# Tuning a nanobody against a GIY-YIG domain protein

The target is a GIY-YIG domain-containing protein. Its binding site combines strands, helices and loops, with aromatic and aliphatic side chains set among charged ones.

Target sequence: MQKEYSVYMMTNERNTVIYTGVTNDLERRVYEHKQKITKGFTRRYNICKLIYTEYFSDINEAIAREKQIKAGSRKNKEQLIRDFNPKWKDLSDAL

Starting nanobody: EVQLVESGGGLVQPGGSLTLSCAASGFSRRLIYAAWYRQAPGKKRELVAGILGKSDTNYMDSVKGRFTISRDNAKNSVYLQMNSLRAEDTAVYYCATRRRGAGPGGGPENDLWGQGTLVTVSS

The two are predicted to dock like this:
Amino acid sequence: MQKEYSVYMMTNERNTVIYTGVTNDLERRVYEHKQKITKGFTRRYNICKLIYTEYFSDINEAIAREKQIKAGSRKNKEQLIRDFNPKWKDLSDAL
Amino acid sequence: EVQLVESGGGLVQPGGSLTLSCAASGFSRRLIYAAWYRQAPGKKRELVAGILGKSDTNYMDSVKGRFTISRDNAKNSVYLQMNSLRAEDTAVYYCATRRRGAGPGGGPENDLWGQGTLVTVSS
Repeated sequence: MQKEYSVYMMTNERNTVIYTGVTNDLERRVYEHKQKITKGFTRRYNICKLIYTEYFSDINEAIAREKQIKAGSRKNKEQLIRDFNPKWKDLSDAL
Repeated sequence: EVQLVESGGGLVQPGGSLTLSCAASGFSRRLIYAAWYRQAPGKKRELVAGILGKSDTNYMDSVKGRFTISRDNAKNSVYLQMNSLRAEDTAVYYCATRRRGAGPGGGPENDLWGQGTLVTVSS
């Protein structure tokens, strides 16, 4: 079985706050965010929609990419989202 | 080994129908984005249809209303239903998916492709 890592972005219902993360189990992590099980940013800001994903087989590449995206401006994140998911739909139904 | 395998191509008369299938193997994850491309001899490969998530679809203008992309997550498969086929639809059809969300220019990039399946529309 190949190892799978995802860098992802999630947002609130109104698309005003963007969270960036990395995980080895995207379905579980998205579920945890939606159920507000995890403390912190995503709970505080009601992060509920999966809007962006990138797949990696190497954890170091995934961590580096997640850091790069987190360090970027909102405009940079919006450009990635616009190119990938221009309607900002919740992609969790495909998990 | 991670692979995309297309099937369902063949010879069909104008006005006919075909269903192309793309099966993903060696993946433990769902295909969040998948697309069908086609390439006719002497032409560049062009996007025919894409599907993002469960049902967010897009189509090139010349196939709208005739072609339908869909997915079956249980089988980790993507389909292209092609109706009302025309001679200009003759091409090798490729299934593709994105392994990374961004390429060197910051946009989406497909980096896994199938070997293709030939569709010939001819009298």

Every structure and binding effect here is computed rather than measured, so read each as a prediction. Numbering is sequential along each chain, not an antibody scheme.

All three of the binder's recognition loops meet the target at the start. Arg29 in CDR1 rests against target Glu4 and Tyr55, Leu52 in CDR2 against target Phe84, Asn85 and Leu91, and Arg99 in CDR3 pairs backbones with target Tyr55. Each variant is made from the best design so far, called the parent.

## 1. p.Leu52Trp

The short version for p.Leu52Trp: likely much worse binding. The parent's leucine nestles against target Phe84, Asn85 and Leu91, whereas the variant has no reliable pose. The larger indole ring may not fit there.

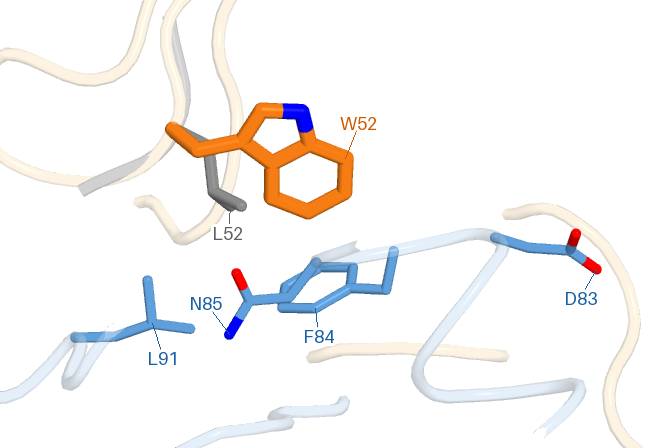
The p.Leu52Trp site on the parent's pose, with the old side chain gray, the new one orange, and target Asp83, Phe84, Asn85 and Leu91 blue. Each close-up shows one of several predicted models, with close polar atoms joined by dashes; a bond that most other predictions lack is treated as absent in the text.

## 2. p.Pro108Asn

Should p.Pro108Asn be adopted, the target is expected to be held about as tightly. This CDR3 proline has no steady contact, and asparagine only grazes target Tyr52. Binder Ile32 gains packing against target Tyr55, perhaps offsetting lost contacts with target Glu4 and Tyr52. The parent stays.

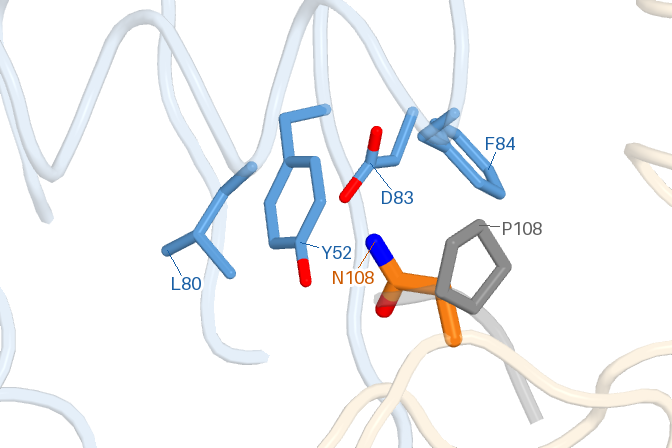
The p.Pro108Asn site with target Tyr52, Leu80, Asp83 and Phe84.

## 3. p.Gly106Lys

With p.Gly106Lys introduced, predicted affinity holds steady. The CDR3 glycine only brushes target Asp83, and lysine finds no lasting partner despite its complementary charge. Glycine stays.

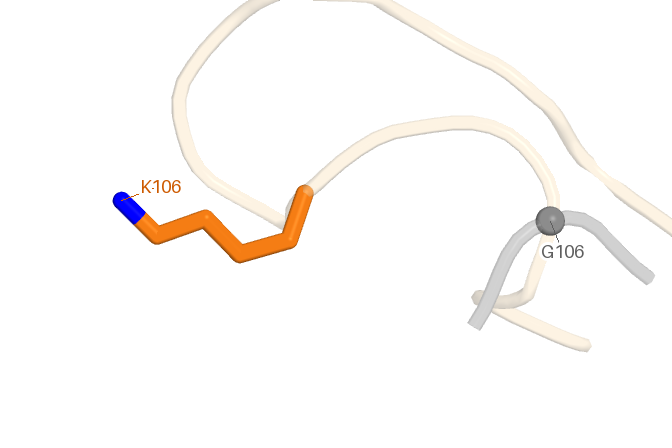
The p.Gly106Lys site, with no target residue close enough to draw.

## 4. p.Gly106Asn

As a variant of the parent, p.Gly106Asn is modeled as a similarly effective binder. Asparagine also makes no steady contact and is not kept. In this parent, the position seems to contribute little.

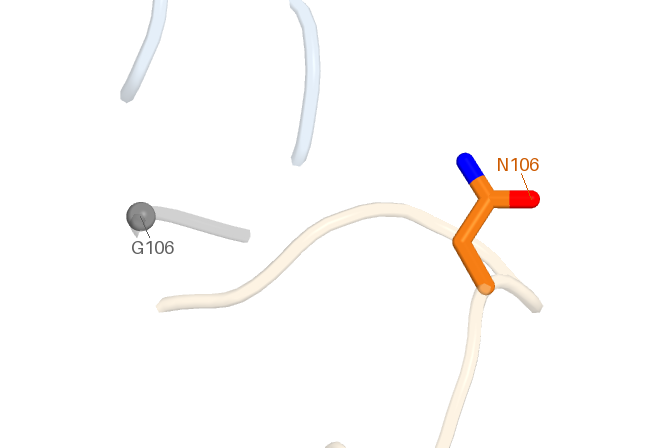
The p.Gly106Asn site, with no target residue within drawing range.

## 5. p.Ser28Thr + p.Arg29Phe + p.Arg30Lys + p.Gly106Val

Set against the parent, this variant shows inferior predicted binding. In the parent, CDR1 Arg29 lies against target Glu4 and Tyr55 and Arg30 against target Leu95, while the other two positions hardly touch. The variant cannot be placed confidently, and no single mutation can be blamed.

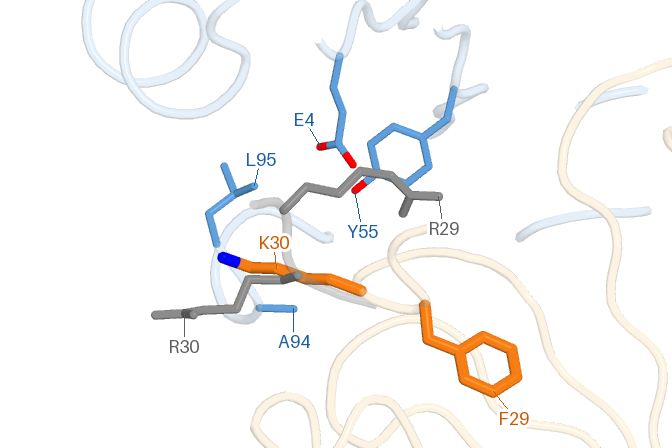
The p.Arg30Lys and p.Arg29Phe sites with target Glu4, Tyr55, Ala94 and Leu95.

## 6. p.Phe27Tyr + p.Arg30Leu + p.Arg98Tyr + p.Gly101Lys

In short: likely no change in binding. In CDR1, Tyr27 settles against target Gln2 and Glu4, but Leu30 lets go of target Leu95. In CDR3, Tyr98 keeps target Phe84 and adds packing with Glu54 and a hydrogen bond to Tyr52. Binder Lys101 trades a backbone hydrogen bond to target Tyr52 for one to Arg65. The new contacts bring no net benefit, and the parent stays.

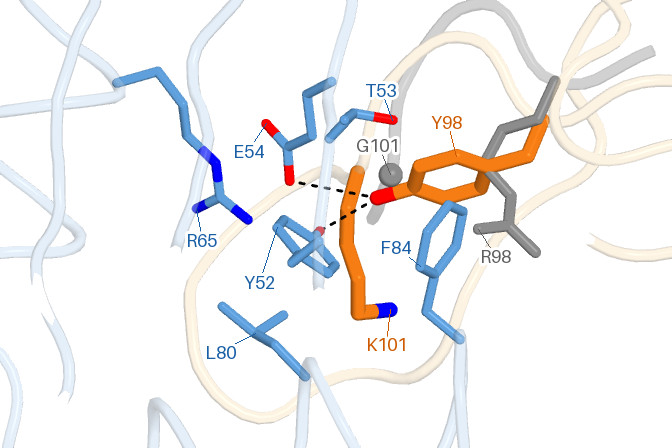
The p.Gly101Lys and p.Arg98Tyr sites with target Tyr52, Thr53, Glu54, Arg65, Leu80 and Phe84.

## 7. p.Arg29Tyr

With p.Arg29Tyr, the target is predicted to be held more tightly, and this variant becomes the parent. The CDR1 tyrosine still lies against target Tyr55, and a backbone hydrogen bond replaces the packing against target Glu4. Framework Asn73 gains contacts with target Asp93 and Ala94, while binder Gly101 loses its bond to target Tyr52.

An aromatic ring may suit target Tyr55 better than flexible arginine does. Phenylalanine came with other mutations in variant 5, so whether the hydroxyl matters remains open.

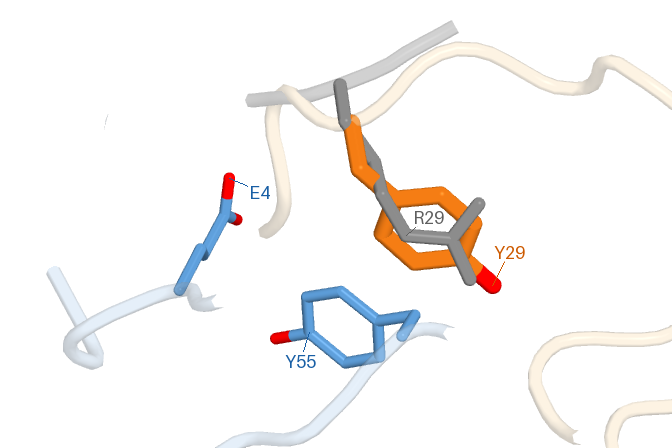
The p.Arg29Tyr site with target Glu4 and Tyr55.

## 8. p.Arg30Lys

With p.Arg30Lys introduced, computed affinity stays about level. Lysine preserves the CDR1 contact with target Leu95 and adds Ala94. Both long, basic side chains can probably supply this packing. The parent keeps arginine.

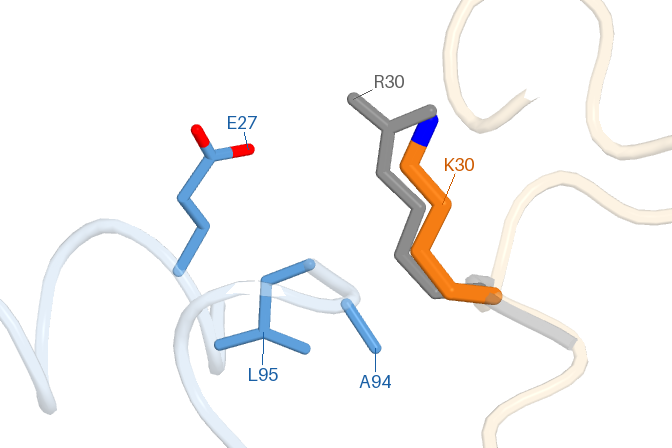
The p.Arg30Lys site with target Glu27, Ala94 and Leu95.

## 9. p.Tyr29Val + p.Arg99Tyr + p.Arg100Ser + p.Gly103His

This variant is predicted to be a far weaker binder than the parent, and has no dependable pose. It replaces binder Tyr29 and Arg99, which both contact target Tyr55. It also removes CDR3 Arg100, which lies along target Phe56 and forms a salt bridge with Glu61. Any of these losses could matter, as could the change at binder Gly103, though it has no steady contact.

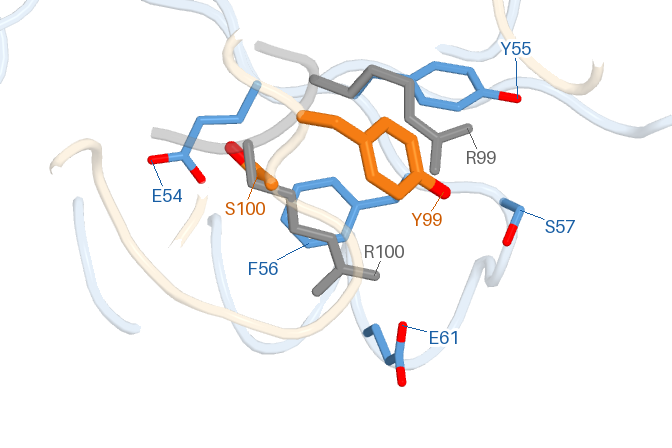
The p.Arg100Ser and p.Arg99Tyr sites with target Glu54, Tyr55, Phe56, Ser57 and Glu61.

## 10. p.Lys54Asp + p.Arg100Lys + p.Gly101Ala + p.Gly106Ala

Compared with the parent, modeled binding is far inferior, and no convincing pose emerges. CDR2 Lys54 contacts target Asp93, where another aspartate might be repelled. In CDR3, Lys100 keeps the charge but lacks arginine's flat guanidinium group, and alanine could disturb Gly101's backbone bond to target Glu54. These effects cannot be separated.

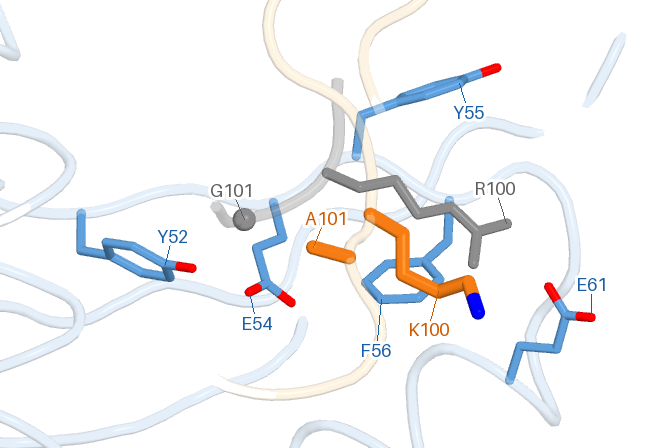
The p.Arg100Lys and p.Gly101Ala sites with target Tyr52, Glu54, Tyr55, Phe56 and Glu61.

## 11. p.Tyr29Asp + p.Ser55Arg + p.Arg100Gln + p.Pro104Arg

The short version: likely far worse binding, with no reliable placement. Binder Ser55 and Pro104 have no steady contacts to lose, so suspicion falls on the other two mutations. Binder Asp29 would put a negative charge near target Glu4, and neutral Gln100 cannot form the salt bridge with target Glu61.

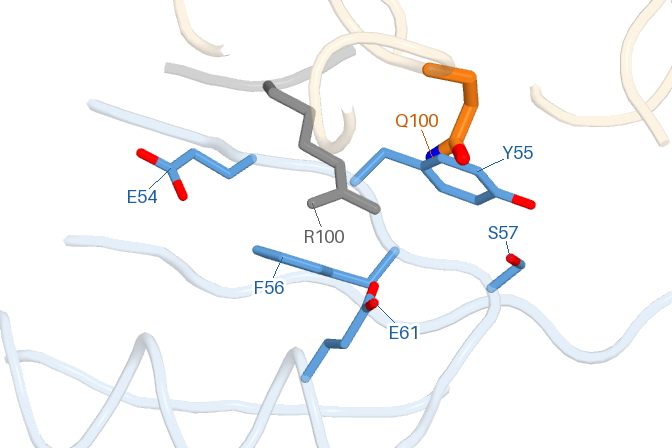
The p.Arg100Gln site on the parent's pose, with target Glu54, Tyr55, Phe56, Ser57 and Glu61.

## 12. p.Ser28Gly + p.Gly53Pro + p.Gly103Lys + p.Gly106Pro

Should these mutations be adopted, the target is expected to be held far more weakly. No trustworthy pose appears. Glycine removes the binder Ser28 hydroxyl that bonds to target Glu4. The other mutations replace CDR2 and CDR3 glycines that have little or no contact, so they may act through loop shape, especially the rigid prolines.

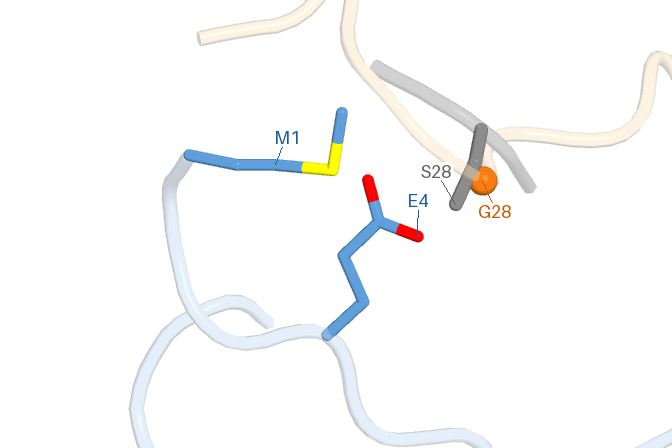
The p.Ser28Gly site on the parent's pose, with target Met1 and Glu4.

## 13. p.Gly103Ala

With p.Gly103Ala in place, predicted affinity is essentially unchanged. Neither residue at this CDR3 position holds a target contact, although binder Arg100 gains a hydrogen bond to the backbone of target Tyr55. The methyl group seems tolerated in this parent but is not carried forward.

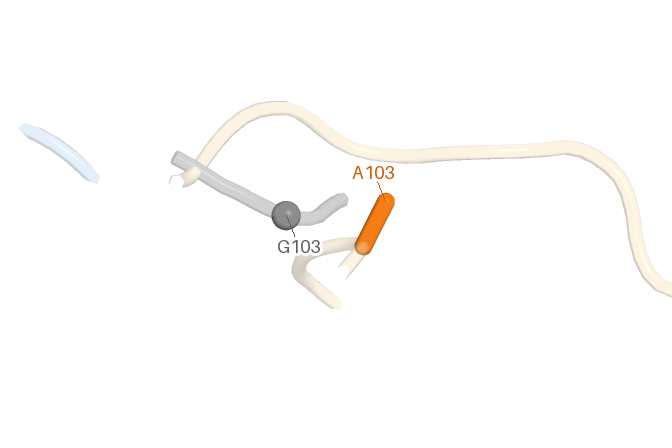
The p.Gly103Ala site, with no target residue near enough to show.

## 14. p.Arg30Leu + p.Tyr33Leu + p.Leu52Phe + p.Arg100Ile

This variant is modeled as a much weaker binder and cannot be placed reliably. Binder Tyr33 only skims target Phe84, and Arg30 rests on target Leu95. The likelier causes are the enlarged side chain at binder Leu52, recalling variant 1, and the loss of Arg100's salt bridge to target Glu61, though neither is isolated here.

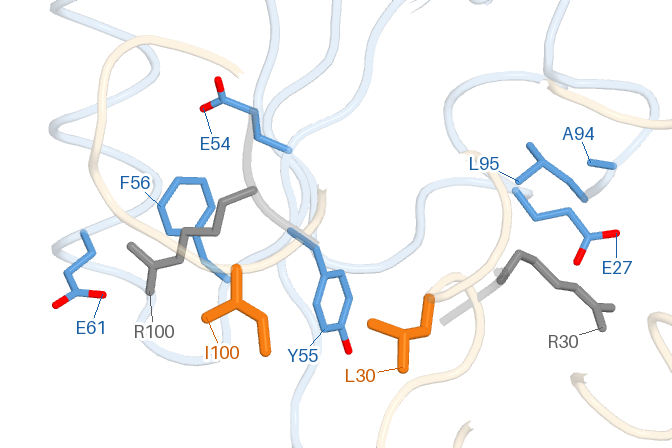
The p.Arg100Ile and p.Arg30Leu sites with target Glu27, Glu54, Tyr55, Phe56, Glu61, Ala94 and Leu95.

## 15. p.Ser28Thr + p.Arg30Lys + p.Ala102Gly + p.Pro104Leu

Set against the parent, this variant shows superior predicted binding, and all four mutations are carried forward. In CDR1, Thr28 preserves the hydrogen bonds to target Glu4, and Lys30 the packing against target Leu95.

CDR3 changes more. Where Ala102 and Pro104 had no steady contact, Gly102 grazes the surface, and Leu104 pairs backbones with target Phe84 and leans on Pro86. Binder Gly103 and Gly105 gain backbone bonds to target Asp83, while binder Gly101 loses its bond to target Glu54. Unlike proline, leucine has a backbone NH to donate, and the added glycine may help the loop settle. Still, the credit belongs to the set.

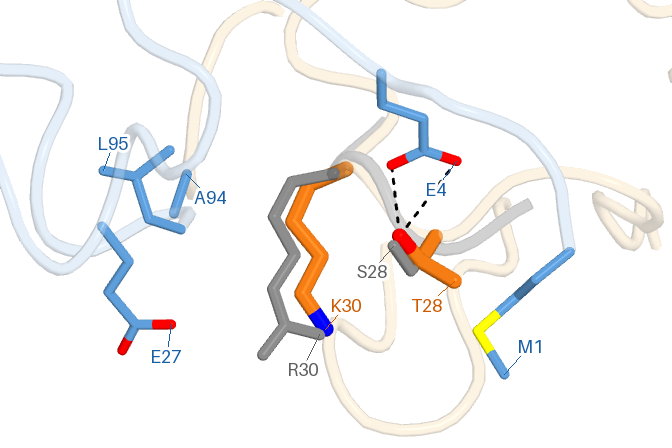
The p.Ser28Thr and p.Arg30Lys sites with target Met1, Glu4, Glu27, Ala94 and Leu95.

## 16. p.Gly103Ser

The short version for p.Gly103Ser: likely far worse binding. Serine loses glycine's backbone bond to target Asp83 and merely brushes Leu80, and binder Leu104 loses its pairing with target Phe84. Alanine was tolerated when this position had no steady contact. Now that the loop lies against the target, it may need glycine's small size or backbone freedom.

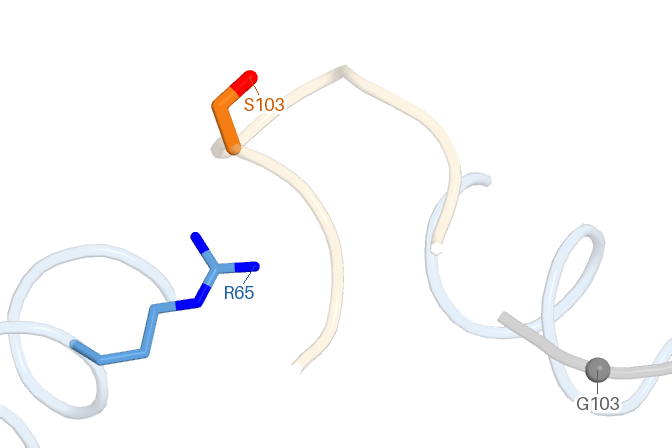
The p.Gly103Ser site with target Arg65.

## 17. p.Gly26Gln + p.Ile32Asp + p.Gly102Tyr + p.Gly106Ile

With these mutations introduced, predicted affinity falls sharply, and no dependable pose remains. CDR1 Ile32 sits against target Phe84, Leu91 and Ala94, a nonpolar patch probably ill suited to aspartate. Binder Gly26 and Gly102 touch only lightly, but Gly106 now pairs backbones with target Asp83, so added bulk in CDR3 may also contribute.

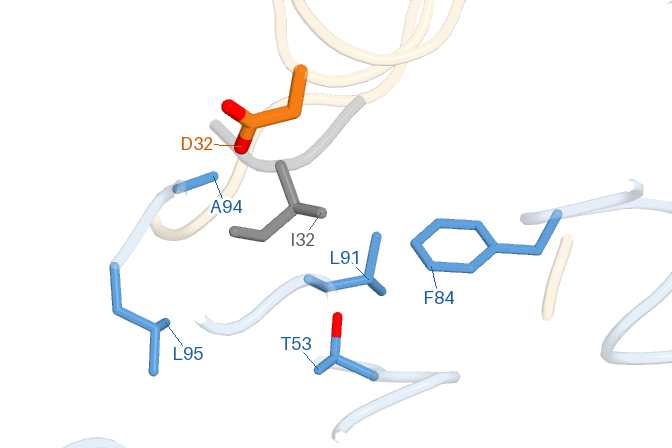
The p.Ile32Asp site with target Thr53, Phe84, Leu91, Ala94 and Leu95.

## What this target wants from a binder

The best design is variant 15, carrying p.Ser28Thr + p.Arg29Tyr + p.Arg30Lys + p.Ala102Gly + p.Pro104Leu. It is predicted to bind far better than the start, with moderate confidence in the modeled interface.

Final nanobody: EVQLVESGGGLVQPGGSLTLSCAASGFTYKLIYAAWYRQAPGKKRELVAGILGKSDTNYMDSVKGRFTISRDNAKNSVYLQMNSLRAEDTAVYYCATRRRGGGLGGGPENDLWGQGTLVTVSS

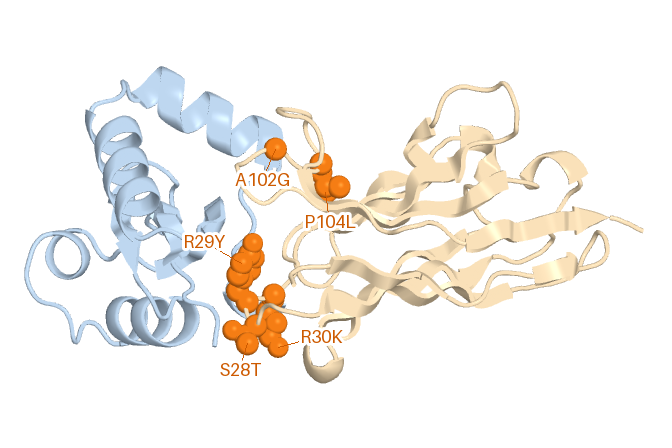
The final complex, with the target pale blue, the binder pale orange, and side chains that differ from the start as orange spheres.

In CDR1, the predictions favor a small hydroxyl side chain at 28 for target Glu4, tyrosine at 29 for target Tyr55, and lysine or arginine at 30 beside target Leu95. Aliphatic binder Ile32 and Leu52 cover target Phe84 and Leu91. Nearby, binder Lys54 and Asn73 meet target Asp93, and binder Asp56 forms a salt bridge with target Lys87.

In CDR3, they favor keeping Arg99 and Arg100 against target Tyr55, Phe56 and Glu61, followed by a glycine-rich stretch around binder Leu104 that pairs backbones with target Asp83 and Phe84.

The clearest things to avoid in the binder are tryptophan at 52 and serine at 103 once that loop is engaged. Combined mutations also argue, less certainly, against replacing Arg100, placing aspartate at 29, 32 or 54, or swapping loop glycines for proline.